User: A valine sits among the charged side chains of a helical surface on the GAT domain of human TOM1-like protein 2. What does an antibody Fv need to bind there?

The target sequence is: EQIARLRSELDVVRGNTKVMSEMLTEMVPGQEDSSDLELLQELNRTCRAMQQRIVELISRVSNEEVTEELLHVNDDLNNVFLRYERFER

The starting design is: VH: QVQLVQSGAEVKKPGSSVKVSCKASGGDFIYDPHNWVRQAPGQGLEWMGGIVLVFGVTNYAQKFQGRVTITADKSTSTAYMELSSLRSEDTAVYYCARSDFPDSGGDEFSEVWGQGTTVTVSS VL: QSVLTQPPSASGTPGQRVTISCSGSSSIMGYFGVNWYQQLPGTAPKLLIYDNNKRPSGVPDRFSGSKSGTSASLAISGLQSEDEADYYCAAELELAVRRVFGGGIKLTVL

Folding the sequences together gives this model.
């Protein structure tokens, strides 16, 4: 029950992270469309908010399998945030 | 079975505010996204914003930024949309909609709409 | 200004197949899925298609959806008089968080 609910949360996080990653791979700084830039900026804000939930769960969950999934999702989030910060510069 | 019941019709004067409620029964209130969509007479659907309580995420359409506030109360399973600085152009039916998160584990996606709340703005 | 473009109307006769379209920019249509909604007069919208081509339980299989690039389509086969309604596409812009609707299309049967 609680694992199924958690998996639904993670699927949403993974889906948004994937699109953010794809956008960062395809976009060229200084040549981006303004609509794409707005979407990327919104995804960054959303994904950072979702990360707060992920971090909270990591500190509270004792199941090893669930913790490993959360850590993996968190690593993916950190990766796209580093790429985003590099893109923005 | 998820049901959404919205607050009743409102008549408002220009410059005032309206707060529409949307009470959910069934489902998991904190996980399910709640969206607000309005429809002016004879017009199409217009997304206003949404809230996903479990993530603490609230988003607004740019057109309504600064005038709309979307909140949720977990203890009563009720979402709210407040629109300020009302104008005659805000006369519309306001809907709340609740959808499941996408789930690759085989859960069927569903989306439920409230009955709508008519807001009339006139002098 | 409209972000998703739909023709304002379409028509068909009972038994025929009708296809209605929805298009937008790559930033709107290129990353996430498209949903389709039916709105009968005086009622709230009802979800017909989600994630481009998936049907929720209770939606007849004569409704189908597809997306290619920046264009999405809703097809209705075996057209019935009760299919006369307004149809909206919606694009997800952030999964579970943000969406945008097309302007809607009025389908007339007969």
């Amino acid at each position: 029950e609680q694992i199924a609910r958690l998996r639904s949360e993670l699927d949403v996080v993974r889906g948004n992270t994937k699109v953010m990653s794809e956008m960062l791979t395809e976009m060229v700084p200084g040549q981006e469309d303004s609509s794409d830039l707005e979407l990327l900026q919104e995804l960054n804000r959303t994904c950072r908010a979702m990360q707060q939930r992920i971090v909270e769960l990591i500190s509270r969950v004792s199941n090893e399998e669930v913790t490993e999934e959360l850590l993996h999702v968190n690593d993916d989030l950190n990766n796209v945030f580093l790429r985003y910060e590099r893109f923005e510069r | 079975q998820v049901q959404l019941v919205q607050s009743g019709a409102e008549v408002k004067k220009p410059g005032s505010s309206v707060k529409v409620s949307c009470k959910a029964s069934g489902g998991d209130f904190i996980y399910d996204p709640h969206n607000w969509v309005r429809q002016a007479p004879g017009q199409g659907l217009e997304w206003m914003g949404g809230i996903v309580l479990v993530f603490g995420v609230t988003n607004y359409a740019q057109k309504f930024q600064g005038r709309v506030t979307i909140t949720a109360d977990k203890s009563t399973s009720t979402a709210y949309m407040e629109l300020s600085s009302l104008r005659s152009e805000d006369t519309a039916v306001y809907y709340c909609a609740r959808s499941d998160f996408p789930d690759s584990g085989g859960d069927e996606f569903s989306e439920v709409w409230g009955q709508g709340t008519t807001v009339t703005v006139s002098s | 200004q409209s972000v998703l473009t739909q023709p304002p109307s379409a028509s068909g006769t009972p038994g025929q197949r009708v296809t209605i379209s929805c298009s937008g920019s790559s930033s709107i249509m290129g990353y996430f899925g498209v949903n389709w909604y039916q709105q009968l007069p005086g009622t709230a919208p009802k979800l017909l298609i989600y994630d481009n081509n998936k049907r929720p339980s209770g939606v007849p299989d004569r409704f189908s959806g597809s997306k290619s690039g920046t264009s999405a389509s809703l097809a209705i086969s075996g057209l019935q008089s009760e299919d006369e309604a307004d149809y909206y596409c919606a694009a997800e812009l952030e999964l579970a968080v943000r969406r945008v609707f097309g302007g809607g299309i009025k389908l007339t049967v007969l």

Reply: The structures and outcomes here are computed rather than measured, so real binding may differ. Numbering is sequential along each chain. Antibody residues carry a VH or VL label, and all others belong to the target.

That valine, Val12, is initially surrounded by VH Phe55, VH Phe101, VL Leu95 and VL Ala96. Further along, VL Tyr31 covers Val19 and Met23, while salt bridges join VH Asp28 to Arg5 and VL Arg98 to Glu42.

User: What does VH F55N do?

Reply: VH F55N ranks far worse than the start. The CDR-H2 phenylalanine lies against Glu9, Val12, Val13, Met50 and Arg53, whereas with asparagine the antibody cannot be placed reliably. A small polar amide probably cannot cover this largely nonpolar patch.

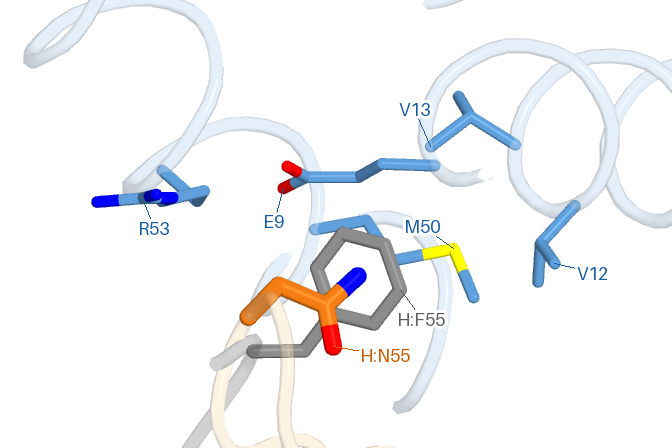
VH F55N near Glu9, Val12, Val13, Met50 and Arg53, with the old side chain gray, the new one orange and target residues blue. The close-ups each come from a single predicted structure, whose polar contacts are dashed; the text goes by what most predictions agree on, which may be fewer bonds.

User: And VL R98L?

Reply: VL R98L is favored by the calculation and gives the best design so far. The CDR-L3 arginine's salt bridge with Glu42 disappears, leucine only grazes Leu39, and VL Ser27 stops resting on Asp36. These contacts do not explain the gain, but they show that a modelled salt bridge can be dispensable.

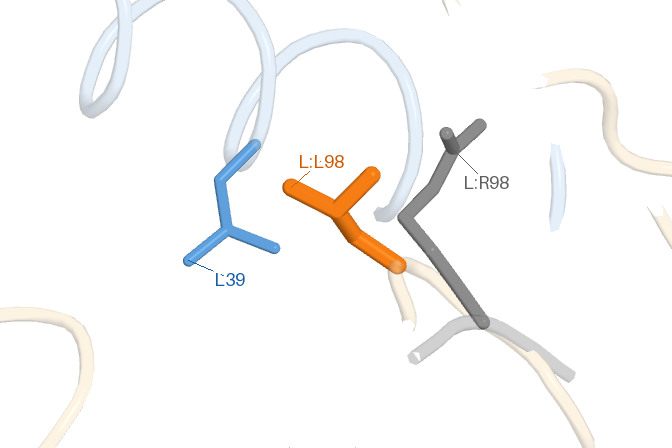
VL R98L beside Leu39, with the old binder overlaid on the new pose.

User: How does VH F101W fare?

Reply: VH F101W is predicted to bind far worse. Phenylalanine in CDR-H3 fits against Ser8, Glu9 and Val12, but the tryptophan variant has no dependable placement. The larger ring may not fit so close to the helix.

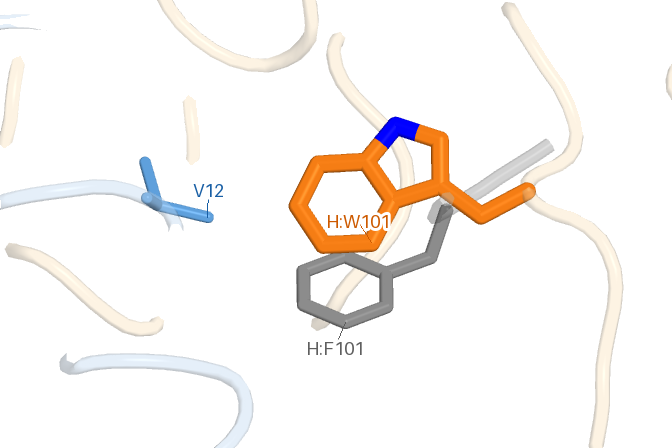
VH F101W beside Val12, with the old binder overlaid on the new pose.

User: What about VL G30R/L95G?

Reply: VL G30R/L95G ranks better, and both substitutions are carried forward. In CDR-L1, arginine forms a salt bridge with Glu26 where glycine had no consistent contact. In CDR-L3, removing the leucine gives up most of its contact with Val12, while VL Glu94 gains a backbone hydrogen bond to Asn16. Either the new charge pair or a more flexible loop could be responsible.

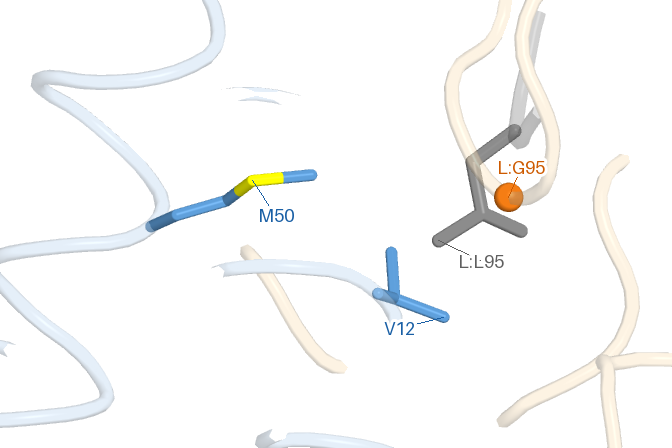
VL L95G with Val12 and Met50.

User: What happens with VH N59R?

Reply: VH N59R is predicted to be tolerated, ranking about level with the best design so far, and is not kept. Like asparagine, arginine hydrogen-bonds to Thr46 from CDR-H2. It adds a salt bridge with Glu42 and hydrogen bonds to the backbone of Glu42 and Arg45, but repulsion from Arg45 may cancel the benefit.

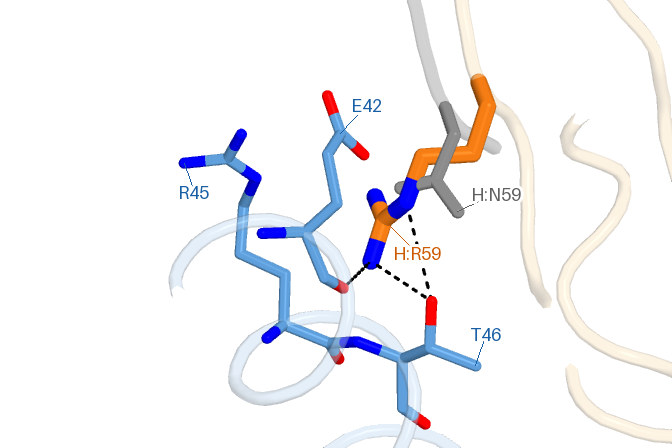
VH N59R with Glu42, Arg45 and Thr46.

User: And VL L93Y?

Reply: VL L93Y is strongly disfavored by the calculation. Tyrosine retains the CDR-L3 leucine's contacts with Asn16, Val19 and Leu43, and adds hydrogen bonds to Asn16 and the Gly15 backbone. However, VH Phe101 loses Ser8 and Glu9, suggesting that the extra bulk disturbs the fit elsewhere.

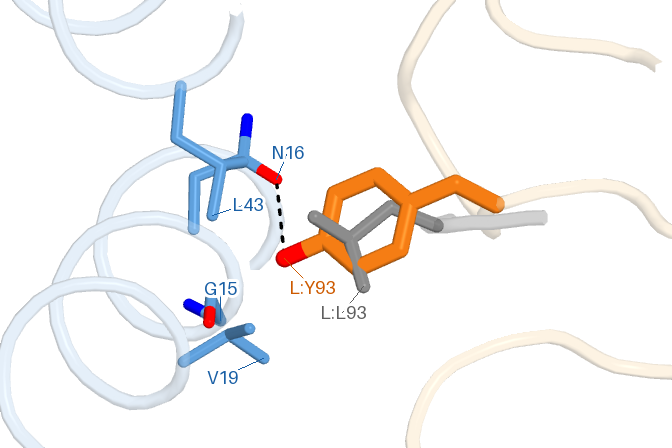
VL L93Y with Gly15, Asn16, Val19 and Leu43.

User: What is the effect of VL F32I?

Reply: VL F32I is predicted to impair binding. The CDR-L1 phenylalanine rests on Leu39, which the shorter, branched isoleucine hardly reaches. VH Tyr31 also loses its contacts with Arg5 and Glu9, so the cost may extend beyond the local hydrophobic packing.

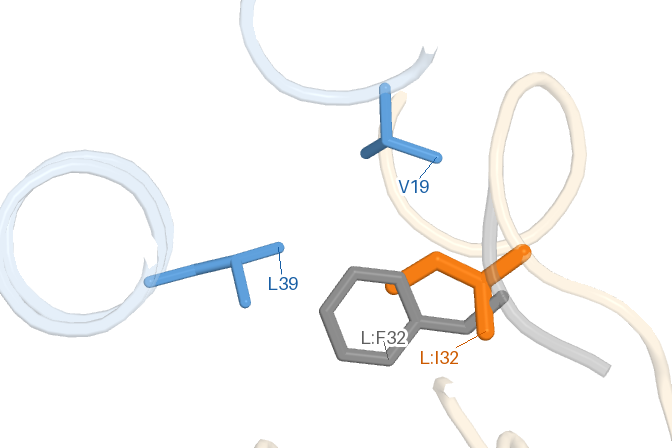
VL F32I with Val19 and Leu39.

User: How about VH F101H/VL Y31F?

Reply: VH F101H/VL Y31F ranks worse. In CDR-L1, phenylalanine covers Val19, Glu22 and Met23 just as tyrosine does. In CDR-H3, histidine fails to hold Ser8, Glu9 and Val12, and neighbouring VH Pro102 loses Val12. The contacts point toward the histidine, though this variant cannot separate the substitutions.

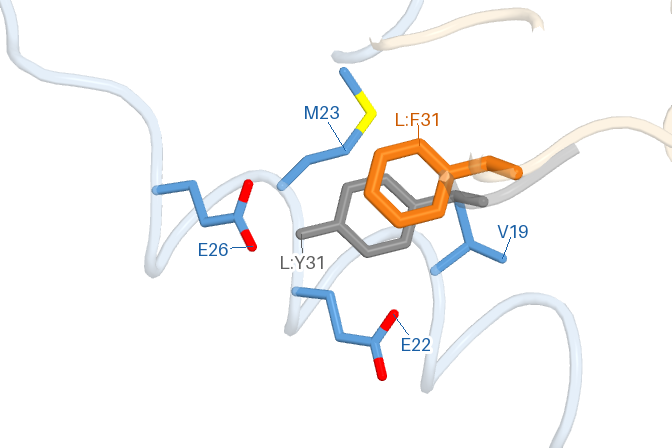
VL Y31F with Val19, Glu22, Met23 and Glu26.

User: And VH V57N/VL Y31N?

Reply: VH V57N/VL Y31N is predicted to bind worse. In CDR-H2, asparagine keeps valine's contact with Thr46, adds a hydrogen bond to it and reaches Ala49. In CDR-L1, asparagine keeps Val19 but loses tyrosine's contacts with Glu22 and Met23. Losing that aromatic cover plausibly outweighs the gains, although neither substitution is seen alone.

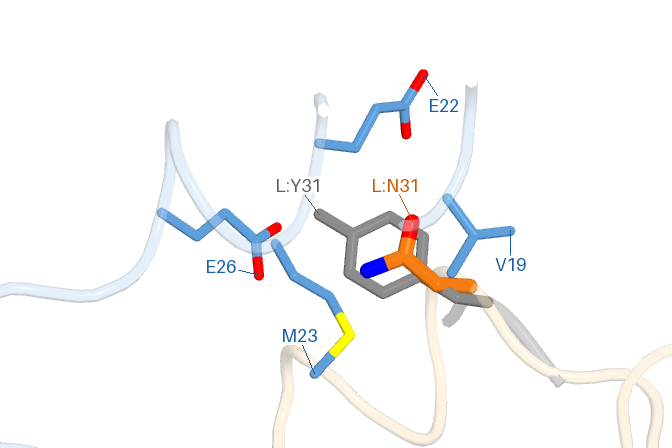
VL Y31N with Val19, Glu22, Met23 and Glu26.

User: What does VL E92D do?

Reply: VL E92D ranks about the same and is not adopted. Neither acid makes a lasting contact with the target from this CDR-L3 position. Some CDR-L1 contacts rearrange, but shortening the side chain while keeping its charge appears to matter little.

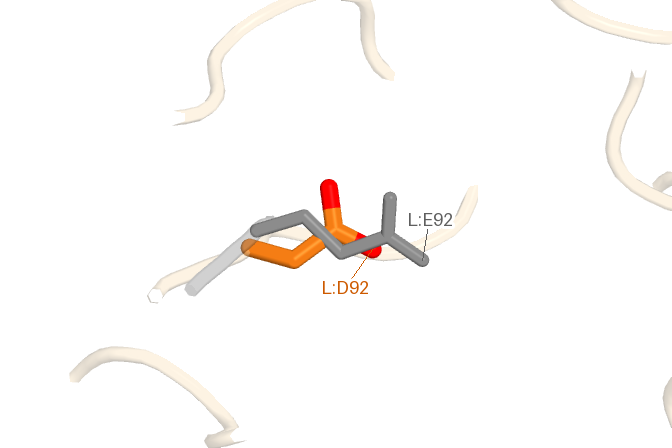
VL E92D, with no target residue close enough to draw.

User: How does VH V54K fare?

Reply: VH V54K is predicted to be very damaging. The CDR-H2 valine lightly brushes Glu9 and Arg53. Lysine lies against Glu9 without forming a salt bridge, while VH Tyr31 loses Arg5 and Glu9, and VH Asp28 loses its pairing with Arg5. A long, positive side chain may crowd these neighbours and be unwelcome near Arg53.

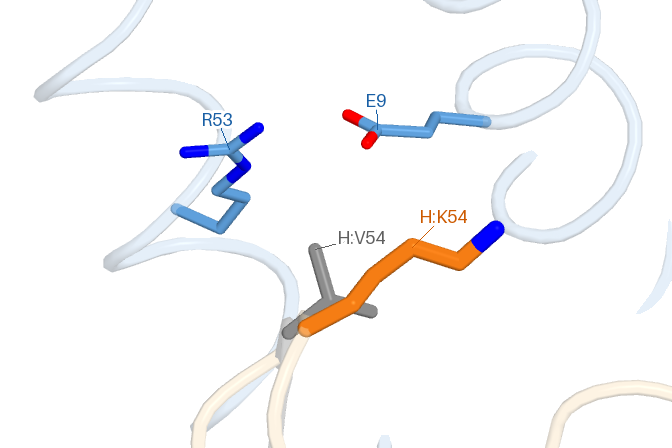
VH V54K with Glu9 and Arg53.

User: What about VH F101H alone?

Reply: VH F101H ranks worse. Phenylalanine's packing against Ser8, Glu9 and Val12 gives way to faint contact with Arg5, Ser8 and Val12. This substitution could therefore account for the earlier paired result. With both the more polar histidine and the larger tryptophan disfavored, the position seems to suit a nonpolar ring of phenylalanine's size.

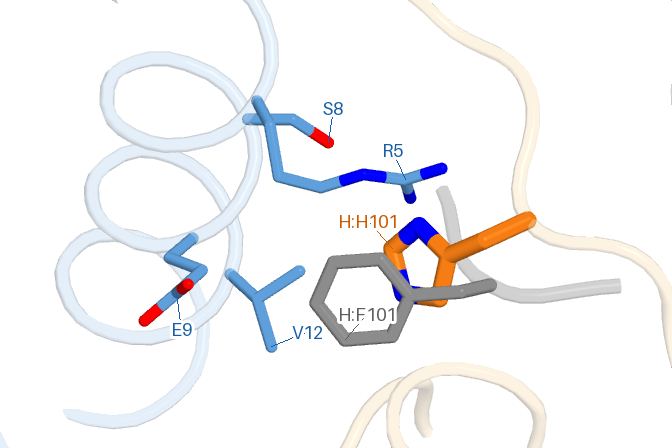
VH F101H with Arg5, Ser8, Glu9 and Val12.

User: And VH Y31E?

Reply: VH Y31E is predicted to improve binding and joins the best design so far. The CDR-H1 tyrosine lies against Arg5 and Glu9 and hydrogen-bonds to the latter, whereas glutamate only skims Arg5. The Arg5 salt bridge passes from VH Asp28 to VH Asp32, and VH Val54 settles against Arg53. The gain may come from this rearrangement or from extra negative charge near the arginines.

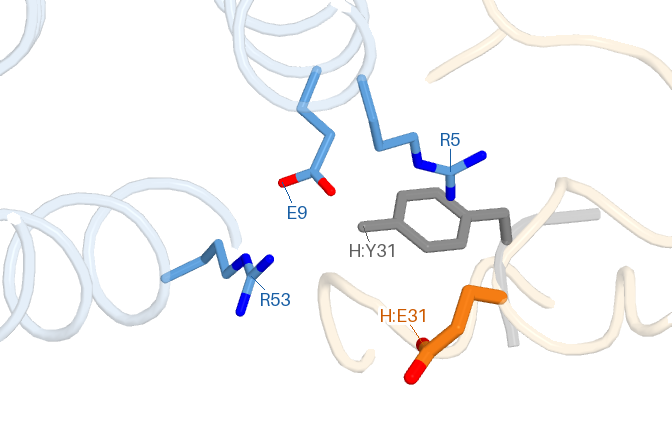
VH Y31E with Arg5, Glu9 and Arg53.

User: What happens with VL A96K?

Reply: VL A96K ranks far worse. The CDR-L3 alanine sits against Thr46, with its backbone hydrogen-bonded to Asn16. Lysine keeps neither contact, the antibody shifts on the target, and VH Phe55 loses Val12. There is probably too little room for a long, charged side chain.

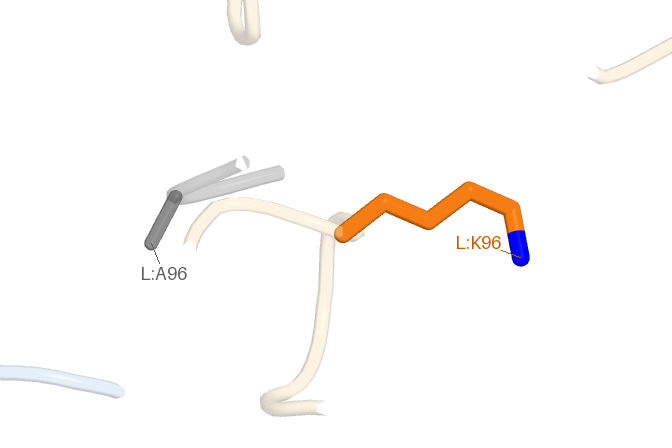
VL A96K, with the old binder overlaid on the new pose and no target residue close enough to draw.

User: Which design ranks best overall?

Reply: The variant combining VH Y31E with VL G30R/L95G/R98L ranks far better than the start, and its interface is predicted with confidence.

Its sequence is: VH: QVQLVQSGAEVKKPGSSVKVSCKASGGDFIEDPHNWVRQAPGQGLEWMGGIVLVFGVTNYAQKFQGRVTITADKSTSTAYMELSSLRSEDTAVYYCARSDFPDSGGDEFSEVWGQGTTVTVSS VL: QSVLTQPPSASGTPGQRVTISCSGSSSIMRYFGVNWYQQLPGTAPKLLIYDNNKRPSGVPDRFSGSKSGTSASLAISGLQSEDEADYYCAAELEGAVLRVFGGGIKLTVL

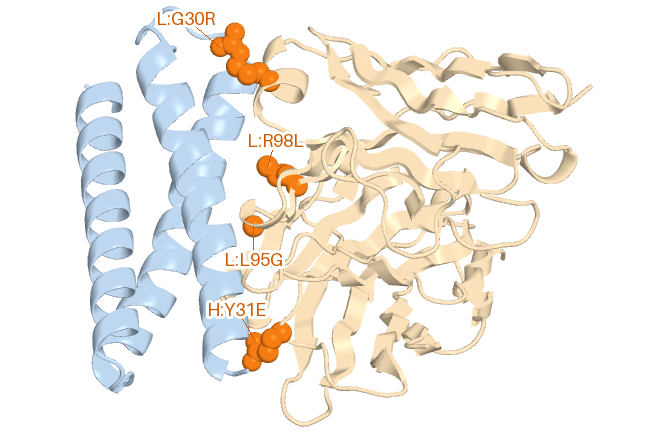
The final complex, with the target pale blue, the binder pale orange and side chains that differ from the start as orange spheres.

User: So what does this target want from a binder?

Reply: The predictions favor phenylalanines around Val12, with VH Phe55 reaching Val13 and Met50, and VH Phe101 lying along Arg5 and Glu9. They also favor aromatic cover from VL Phe32 on Leu39 and, less certainly, VL Tyr31 on Val19 and Met23. Modest nonpolar side chains suit VH Val54 beside Arg53, VL Leu93 on Leu43 and VL Ala96 by Asn16 and Thr46.

At the edges, the preferred design has complementary charges: an acidic CDR-H1 near Arg5, and VL Arg30 facing Glu26, though the latter is assessed only together with VL Gly95. Leucine is preferred to arginine at VL position 98.

The calculation disfavors changing the size or polarity of the central phenylalanines, placing lysine at VH position 54 or VL position 96, and enlarging VL Leu93 to tyrosine. Extra hydrogen bonds and salt bridges do not reliably improve predicted binding, especially when existing packing is lost.